The target is an Ead/Ea22-like family protein from Enterobacteriaceae, possibly one domain of it. The binder is a nanobody, a single antibody domain that grips mainly through three loops, CDR1 to CDR3. Everything here, structures and outcomes alike, is computed; nothing has been measured in the laboratory. Residues are numbered sequentially along each chain.

Target sequence: MSNIDKLMEKLKSAALKLNCEQWQTRNGFSGVEVIVKGSVVKGHGCVSYQPVASELVDTKTAKAIALFCPANILALLDELEAKDKRIAELERKEQHSERQSVIDALAGSGEEWSDIEEYMQKWDAERAAAAGKGE

Starting design: QVQLVESGGGLVRPGGSLRLSCAASGSTSGIGYMGWYRQAPGKQRELVARIFRGGIIVYADSVKGRFTISRDNAKNAVYLQMNSLKPEDTAVYYCNAQDYSGPEGEYWGQGTQVTVSS

Predicted complex (target, then binder):
């Protein structure tokens, strides 16, 4: 497992543990803070909310922290996983198309299907070895 | 611009089931995740379930095992199958969607009432 794969797993786990929360900034009495988005409740002259971080140095830092919220991390990871699956699918389609061209050429030259099948087993093994995949 | 229309709410006895539906219309190609929030009287709105377009799903602990979220990307729709309903599930349920393409990409439906009582 690569170092980046380990980091992605850590990010996913942390974001799931925080229930896919969204965050936002808020101006507090003691400085800028980050709160759970939508957690503000007003009533009877009181305001309550769920804090994430407080006493932040400046607004830029607070906005960055809010942007890195669990929901956005999961959105990024979800798109990366979907793209990885799509790349793998396209690679399989390319291999299948290449493989089919070899079969069509052998069949067009009059080879028997049992000989074609035997040849293609060797062909598959050679390409798996070249791709670095173990057997 | 995205508009969300919920349906499927109603009155049901404890232990019963309901299926909520939410259809998105308008400029929907940028929607990344869809989900459901709920708000009971006197309580904060809480996330119930969220499904990302790549298939990641998140549930609130209180509904795990009882509720199932699913998504039809071709129809731009999200569904919430609610089984083994309890009186504490009584709330207004809101469909929510997030469009990744802009800072104001959050959309909400008007809500549908779910009432679980004898």
């Amino acid at each position: 497992m690569s170092n980046i794969d380990k980091l992605m797993e850590k990010l996913k786990s942390a974001a799931l543990k925080l229930n896919c929360e969204q965050w936002q900034t808020r101006n507090g009495f003691s400085g800028v803070e980050v709160i759970v988005k939508g957690s503000v409740v007003k009533g009877h002259g009181c305001v309550s909310y769920q804090p994430v971080a407080s006493e932040l140095v400046d607004t830029k830092t607070a906005k960055a922290i809010a942007l890195f919220c669990p929901a956005n991390i999961l959105a990024l990871l979800d798109e990366l996983e979907a793209k990885d699956k799509r790349i793998a699918e396209l690679e399989r389609k390319e291999q299948h198309s290449e493989r089919q061209s070899v079969i069509d050429a052998l069949a067009g030259s009059g080879e028997e299907w049992s000989d074609i099948e035997e040849y293609m087993q060797k062909w598959d093994a050679e390409r798996a070895a070249a791709a670095g995949k173990g057997e | 611009q995205v508009q969300l229309v919920e349906s499927g709410g109603g009155l049901v006895r404890p232990g019963g089931s309901l299926r909520l539906s939410c259809a998105a219309s308008g400029s929907t190609s940028g929607i990344g995740y869809m989900g459901w929030y709920r708000q009971a009287p006197g309580k904060q709105r809480e996330l119930v379930a969220r499904i990302f377009r790549g298939g990641i799903i998140v549930y609130a602990d209180s509904v795990k095992g009882r509720f199932t979220i699913s998504r039809d990307n071709a129809k731009n729709a999200v569904y919430l199958q609610m089984n083994s309903l309890k009186p504490e599930d009584t709330a207004v349920y809101y469909c929510n969607a997030q469009d990744y393409s802009g800072p104001e990409g959050e959309y909400w439906g008007q809500g549908t009432q779910v009432t679980v009582s004898s």

In the starting model, CDR2 does much of the work. The binder's F52 packs on the target's C20, L74, A75 and D78, while V58 covers N19 and C20. I56 packs on K12 and D78, and the backbones of G54, G55 and I56 hydrogen-bond to D78. Charge pairs sit further out: binder R53 with target E79, and binder E106, in CDR3, with target K37. Y33 in CDR1 and Q98 in CDR3 both hydrogen-bond to target Q22, and Y100 in CDR3 packs on A75 and E79. This design is the first parent sequence.

## Trial 1: G54->A, I57->T, E106->D

Would a variant with G54->A and I57->T in CDR2, plus E106->D in CDR3, be preferred over the parent sequence for engaging the target?

Prediction: No, the parent sequence binds better, and it stays in place. Before the change, G54's backbone bonds to D78, E106 pairs with K37, and I57 has no steady contact. The variant has no reliable modelled placement, so its new contacts are unknown. Aspartate keeps the negative charge but is shorter, which may weaken its reach to K37. The three substitutions cannot be separated.

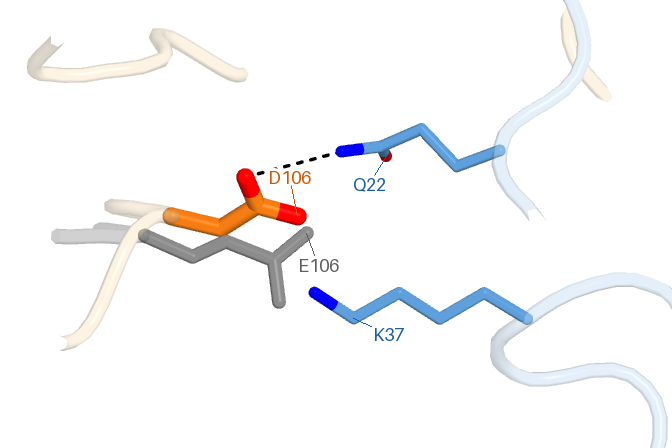
E106->D near target residues Q22 and K37, with the old side chain gray, the new one orange and the target blue. These views use one predicted model apiece and draw its polar contacts as dashes; some don't hold up in repeat predictions, and the text doesn't count them.

## Trial 2: V58->P, E106->D

Would you expect V58->P, late in CDR2, together with E106->D in CDR3, to help this binder engage the target?

Prediction: No, the pair should hinder engagement severely, so the parent sequence is kept. V58 packs on N19 and C20, and E106 pairs with K37; the variant cannot be placed with confidence. Proline is rigid and may disturb the loop, though E106->D could contribute too.

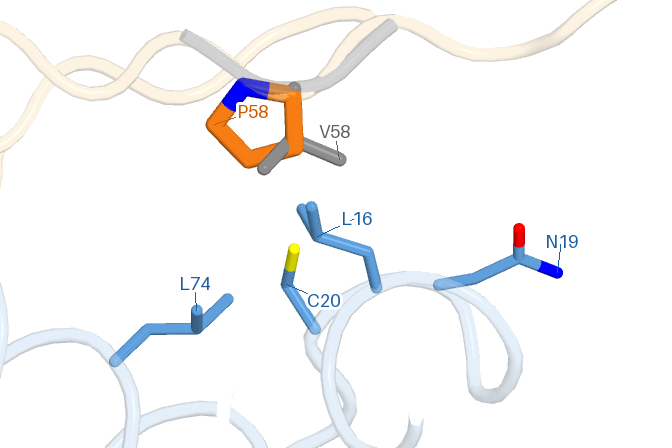
V58->P beside target residues L16, N19, C20 and L74.

## Trial 3: F52->Y, V58->Y, Y100->L

Can I order F52->Y and V58->Y in CDR2, with Y100->L in CDR3, without worrying about losing binding?

Prediction: Yes, binding should improve, and the triple variant becomes the parent sequence. Y52 still packs on L74, A75 and D78, gives up C20, and gains a side-chain hydrogen bond to the backbone of A71. Y58 keeps N19 and C20 and adds a hydrogen bond to N19. Meanwhile L100 only grazes A75, where Y100 had packed on A75 and E79, and R50 no longer packs on C20. The tyrosines' mix of ring and hydroxyl plausibly suits this partly greasy, partly polar surface, but the trial cannot share out the credit.

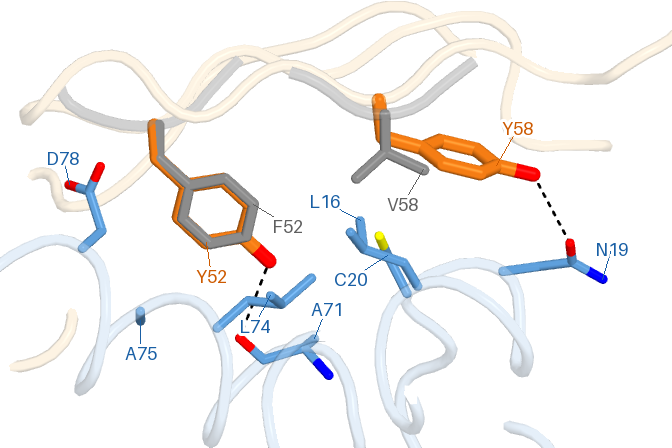
F52->Y and V58->Y among target residues L16, N19, C20, A71, L74, A75 and D78.

## Trial 4: G55->N

Could G55->N, in the middle of CDR2, boost binding to the target?

Prediction: No, binding likely stays level, and the parent sequence is unchanged. The backbone at position 55 hydrogen-bonds to D78 before and after. The asparagine side chain adds no steady contact, which fits the flat result.

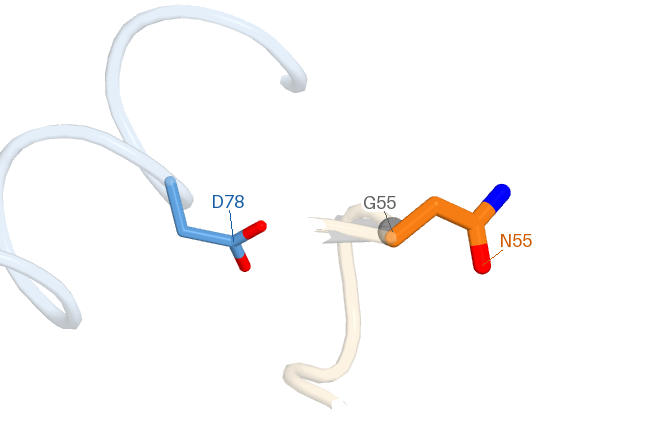
G55->N next to target residue D78.

## Trial 5: Y33->H, Y52->D, R53->T

Gain, loss or no change from Y33->H in CDR1 with Y52->D and R53->T in CDR2?

Prediction: Loss, and a large one; the parent sequence stands. It has Y33 bonded to Q22, Y52 bonded to A71's backbone and packed on L74, A75 and D78, and R53 lightly touching D78 and E79. No dependable pose emerges for the variant. Putting an acid at 52 and removing a positive charge at 53 both look unfavorable beside the acidic D78 and E79, though the blame cannot be divided.

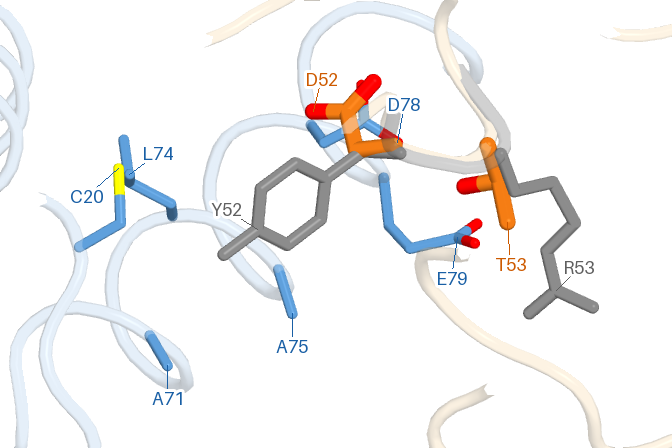
Y52->D and R53->T, laid onto the earlier design's pose, near target residues C20, A71, L74, A75, D78 and E79.

## Trial 6: Y52->L

Would the Y52->L variant, a single change in CDR2, be preferred over the parent sequence for engaging the target?

Prediction: No, the parent sequence binds far better and is retained. Y52 packs on L74, A75 and D78 and bonds to A71's backbone. Leucine is greasy but has neither ring nor hydroxyl, so it cannot make that hydrogen bond. The model does not settle on a pose for it, leaving the replacement contacts unknown.

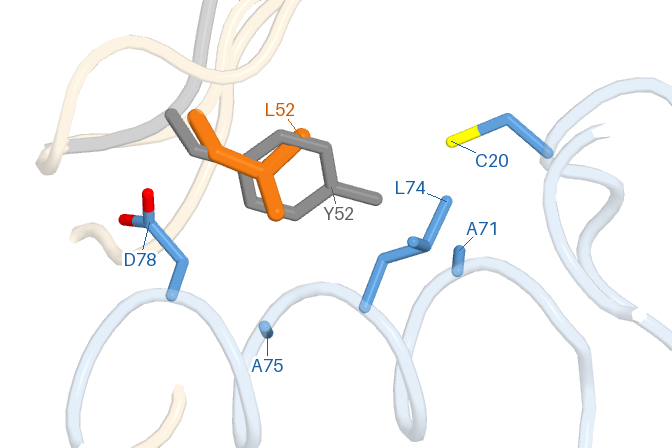
Y52->L facing target residues C20, A71, L74, A75 and D78.

## Trial 7: Y52->R

Would you expect Y52->R, at the same CDR2 position, to help this binder engage the target?

Prediction: No, it should hinder engagement badly, and the parent sequence remains. A positive charge near D78 and E79 might sound attractive, yet the variant has no trustworthy placement. Arginine lacks the aromatic ring that packs on L74 and A75, and its charge apparently does not compensate.

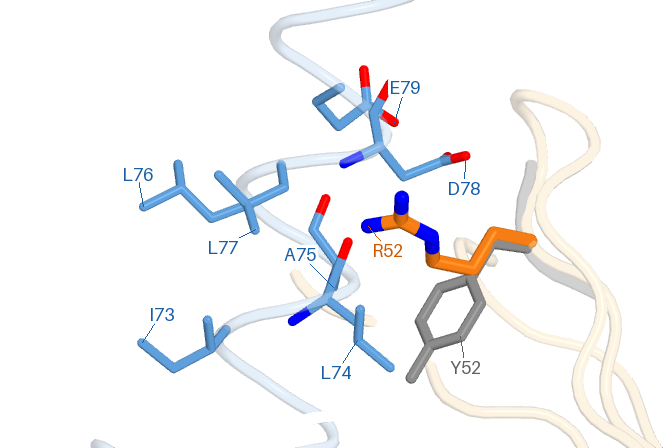
Y52->R, laid onto the earlier design's pose, near target residues I73, L74, A75, L76, L77, D78 and E79.

## Trial 8: Y33->H

Can I order Y33->H, in CDR1, without worrying about losing binding?

Prediction: No, binding likely drops, and the parent sequence holds its place. Y33 hydrogen-bonds to Q22; H33 makes no steady contact with the target. Histidine is smaller than tyrosine and may simply fall short. Here the substitution stands alone, so the loss belongs to it.

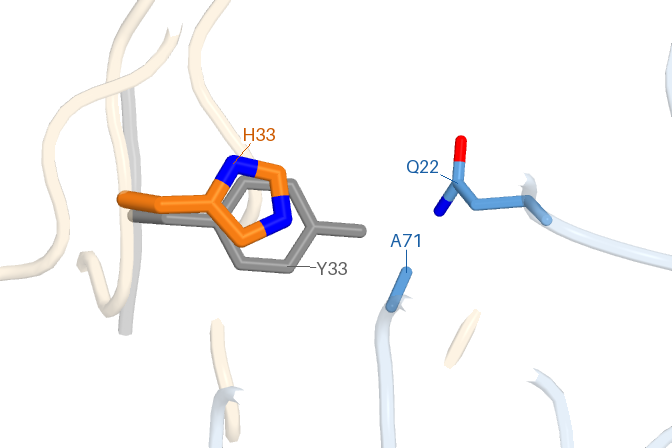
Y33->H by target residues Q22 and A71.

## Trial 9: I56->N, Q98->M

Could I56->N in CDR2 and Q98->M in CDR3 together boost binding to the target?

Prediction: Yes, they likely boost it, and the double variant becomes the parent sequence. I56 had packed on K12 and D78; N56 keeps the backbone bond to D78 and adds side-chain hydrogen bonds to D78 and E81. M98 gives up Q98's bond to Q22 and only skims Q22, K37 and N72. Y33 gains packing on A71 and A75 and a bond to N72, while Y58 loses N19. A polar amide plausibly suits the acidic pair better than isoleucine does, but the two substitutions arrived together.

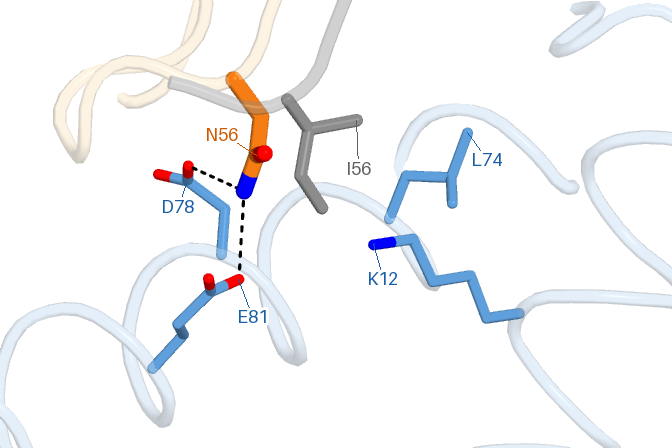
I56->N near target residues K12, L74, D78 and E81.

## Trial 10: N56->T, Y58->F

Gain, loss or no change from N56->T and Y58->F, both in CDR2?

Prediction: Loss, so the parent sequence carries on. T56 still bonds to D78 through backbone and side chain, and packs on it, but E81 is lost. Y58 had packed on L16, C20 and L74; F58 packs on N19 and C20 instead. Y33 also loses A71, N72 and A75. Threonine's shorter side chain may explain the missing E81 bond, but which substitution costs more is unclear.

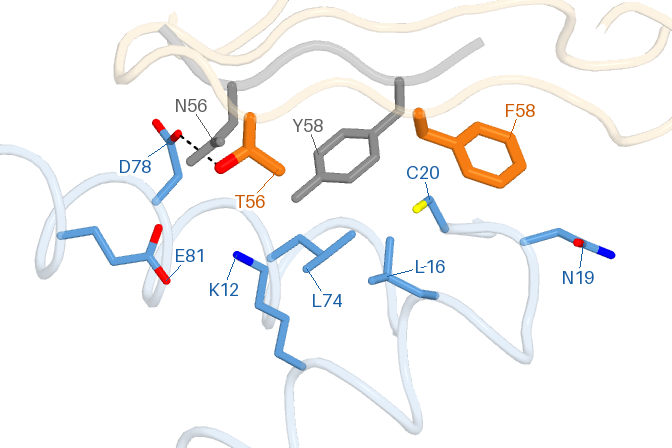
N56->T and Y58->F among target residues K12, L16, N19, C20, L74, D78 and E81.

## Trial 11: G102->E

Would the G102->E variant, changed in CDR3, be preferred over the parent sequence for engaging the target?

Prediction: No; neither binds better, and the parent sequence is kept. Neither glycine nor glutamate has a steady target contact here, so the added charge seems to have nothing to act on.

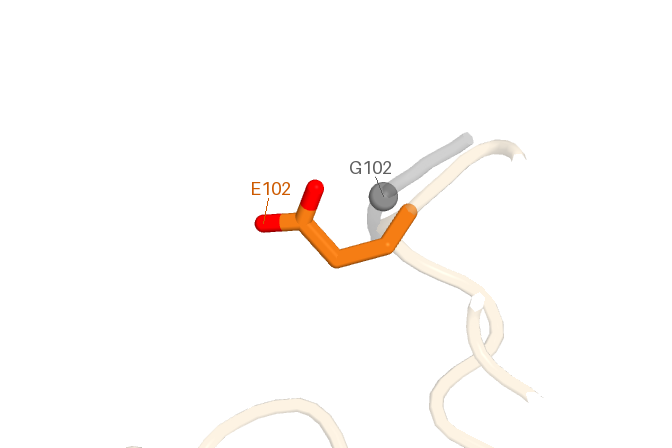
G102->E, with no target residue close enough to be drawn.

## Trial 12: G32->S

Would you expect G32->S, in CDR1, to help this binder engage the target?

Prediction: Yes, it should help, and the variant becomes the parent sequence. G32 has no steady contact, and S32 merely brushes A75. Elsewhere, N96 gains a hydrogen bond to Q22 and L100 now packs on N72. The benefit may be indirect, since serine's own contact hardly accounts for it.

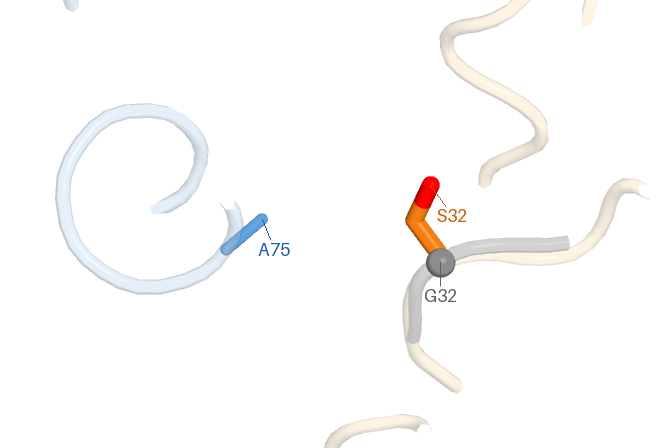
G32->S beside target residue A75.

## Trial 13: G55->R, N56->H, Y58->F

Can I order G55->R, N56->H and Y58->F, all in CDR2, without worrying about losing binding?

Prediction: No, binding likely drops, and the parent sequence stays. R55 keeps only the backbone bond to D78. H56 retains its bonds to D78 and E81, adds one to K12 and packs on D78. F58 again trades L16 and L74 for N19 while holding C20. R50 stops packing on A71, and N96 loses Q22. More bonds at 56 do not rescue the variant; the lost packing on L16 and L74 may matter, but the trial does not isolate it.

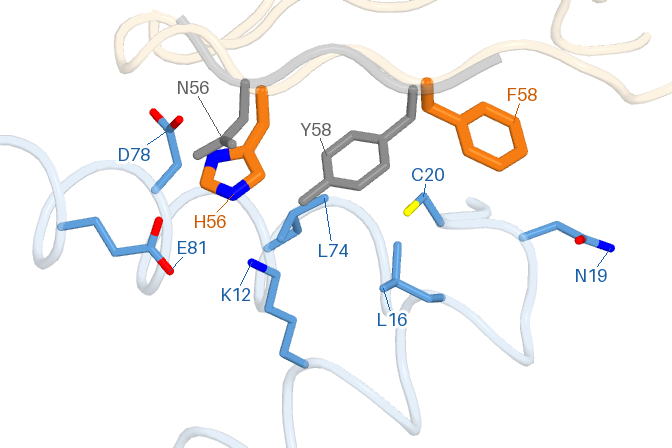
N56->H and Y58->F among target residues K12, L16, N19, C20, L74, D78 and E81.

## Trial 14: Y52->V, M98->E

Could Y52->V in CDR2 with M98->E in CDR3 boost binding to the target?

Prediction: No, the pair likely reduces it drastically, and the parent sequence is untouched. Y52 has its bond to A71's backbone and its packing on L74, A75 and D78, while M98 lightly touches Q22 and K37. The variant's own contacts cannot be read, for want of a credible pose. Valine, like leucine, lacks the ring and hydroxyl; the part played by M98->E remains open.

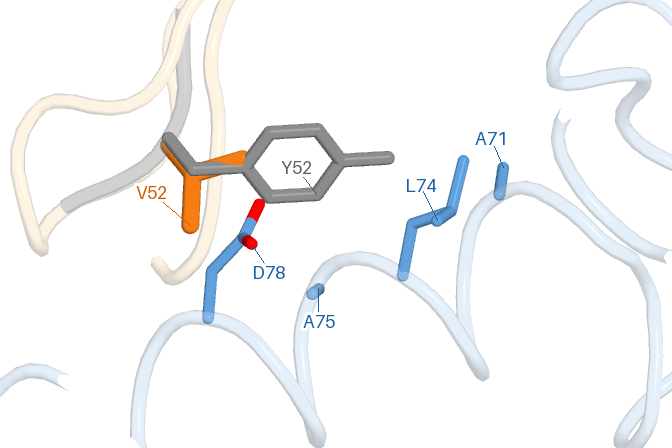
Y52->V near target residues A71, L74, A75 and D78.

## Trial 15: M98->Q

Gain, loss or no change from M98->Q in CDR3?

Prediction: No change, and the parent sequence remains. Q98 regains a hydrogen bond to Q22, but N96 loses its own bond to that same residue. One bond seems to replace the other, which fits a level result.

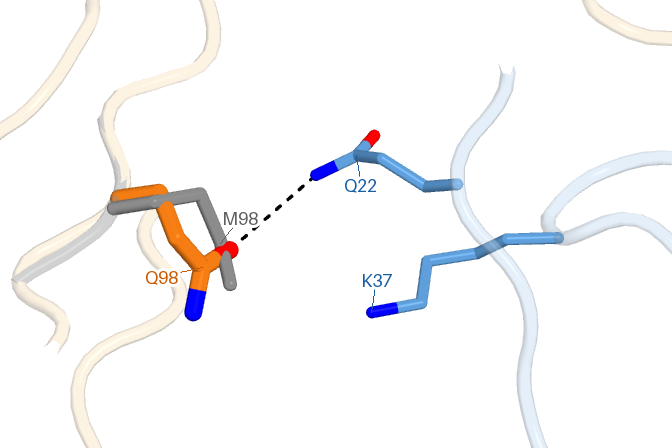
M98->Q near target residues Q22 and K37.

## Trial 16: R50->N, G54->D, Y58->E

Would a variant with R50->N, G54->D and Y58->E, all in CDR2, be preferred over the parent sequence for engaging the target?

Prediction: No, the parent sequence binds far better and is kept. In it, R50 bonds to C20's backbone and packs on A71, G54's backbone bonds to D78, and Y58 packs on L16, C20 and L74. The variant's pose is too uncertain to compare. Acids at 54, close to D78, and at 58, against greasy L16 and L74, both look ill-suited, but no single culprit emerges.

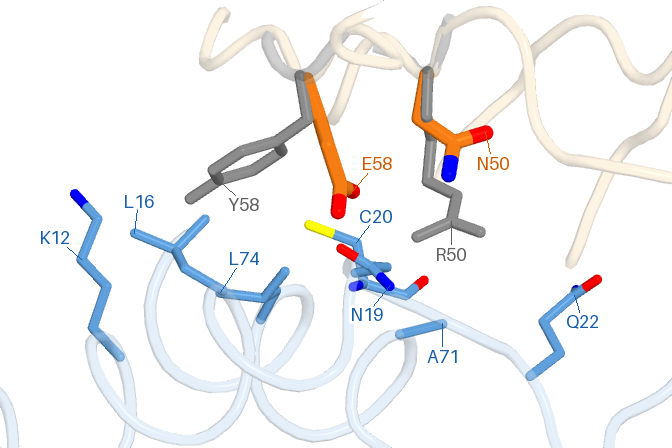
Y58->E and R50->N, laid onto the earlier design's pose, near target residues K12, L16, N19, C20, Q22, A71 and L74.

## Trial 17: Y52->I, G54->H, Y58->L

Would you expect Y52->I, G54->H and Y58->L, again all in CDR2, to help this binder engage the target?

Prediction: No, they should hinder engagement greatly, and the parent sequence holds. Both tyrosines give way to greasy side chains without rings, and G54, whose backbone bonds to D78, gains a bulky one. No firm placement results. Losing the aromatic rings may be part of the problem, though the effects are merged.

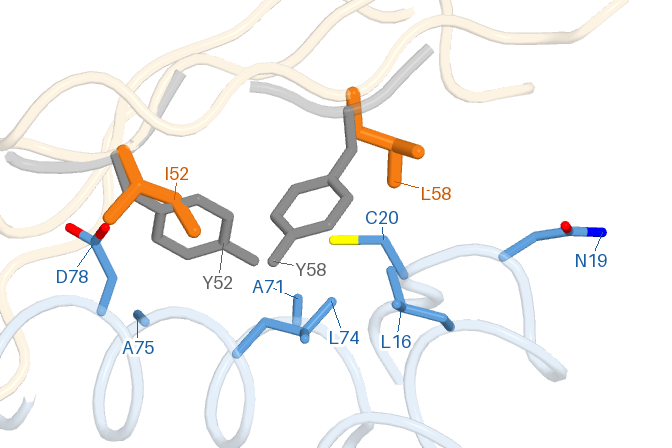
Y52->I and Y58->L among target residues L16, N19, C20, A71, L74, A75 and D78.

## What this target wants from a binder

The overall best is the variant from trial 12, which is predicted to bind far better than the starting design.

Final design: QVQLVESGGGLVRPGGSLRLSCAASGSTSGISYMGWYRQAPGKQRELVARIYRGGNIYYADSVKGRFTISRDNAKNAVYLQMNSLKPEDTAVYYCNAMDLSGPEGEYWGQGTQVTVSS

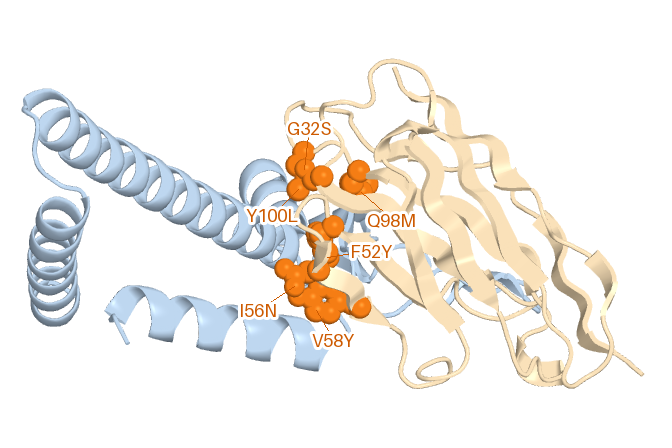
The whole final complex, target pale blue and binder pale orange, with the side chains that differ from the start as orange spheres.

The predictions favor a CDR2 built around tyrosine at 52, packed on L74, A75 and D78 and bonded to A71's backbone. Leucine and arginine each fail badly there alone, and aspartate, valine and isoleucine fail in combinations. Tyrosine also looks best at 58, against L16, C20 and L74, although every alternative was tried alongside other changes. Position 33 favors tyrosine over histidine, a comparison made in isolation.

Facing the acidic D78 and E81, position 56 appears to want a polar side chain such as asparagine, though no trial tests it alone. Arginine at 53, paired with E79, and glutamate at 106, paired with K37, match the target's charges; their replacements lost only in company. Glycine at 54 is the cautious choice for the same reason. Position 55 tolerates asparagine, 98 accepts methionine or glutamine, and 102 seems indifferent to glutamate. Above all, the predictions advise against giving up the ring at 52, and they give reason for caution about placing acids beside D78 and E79.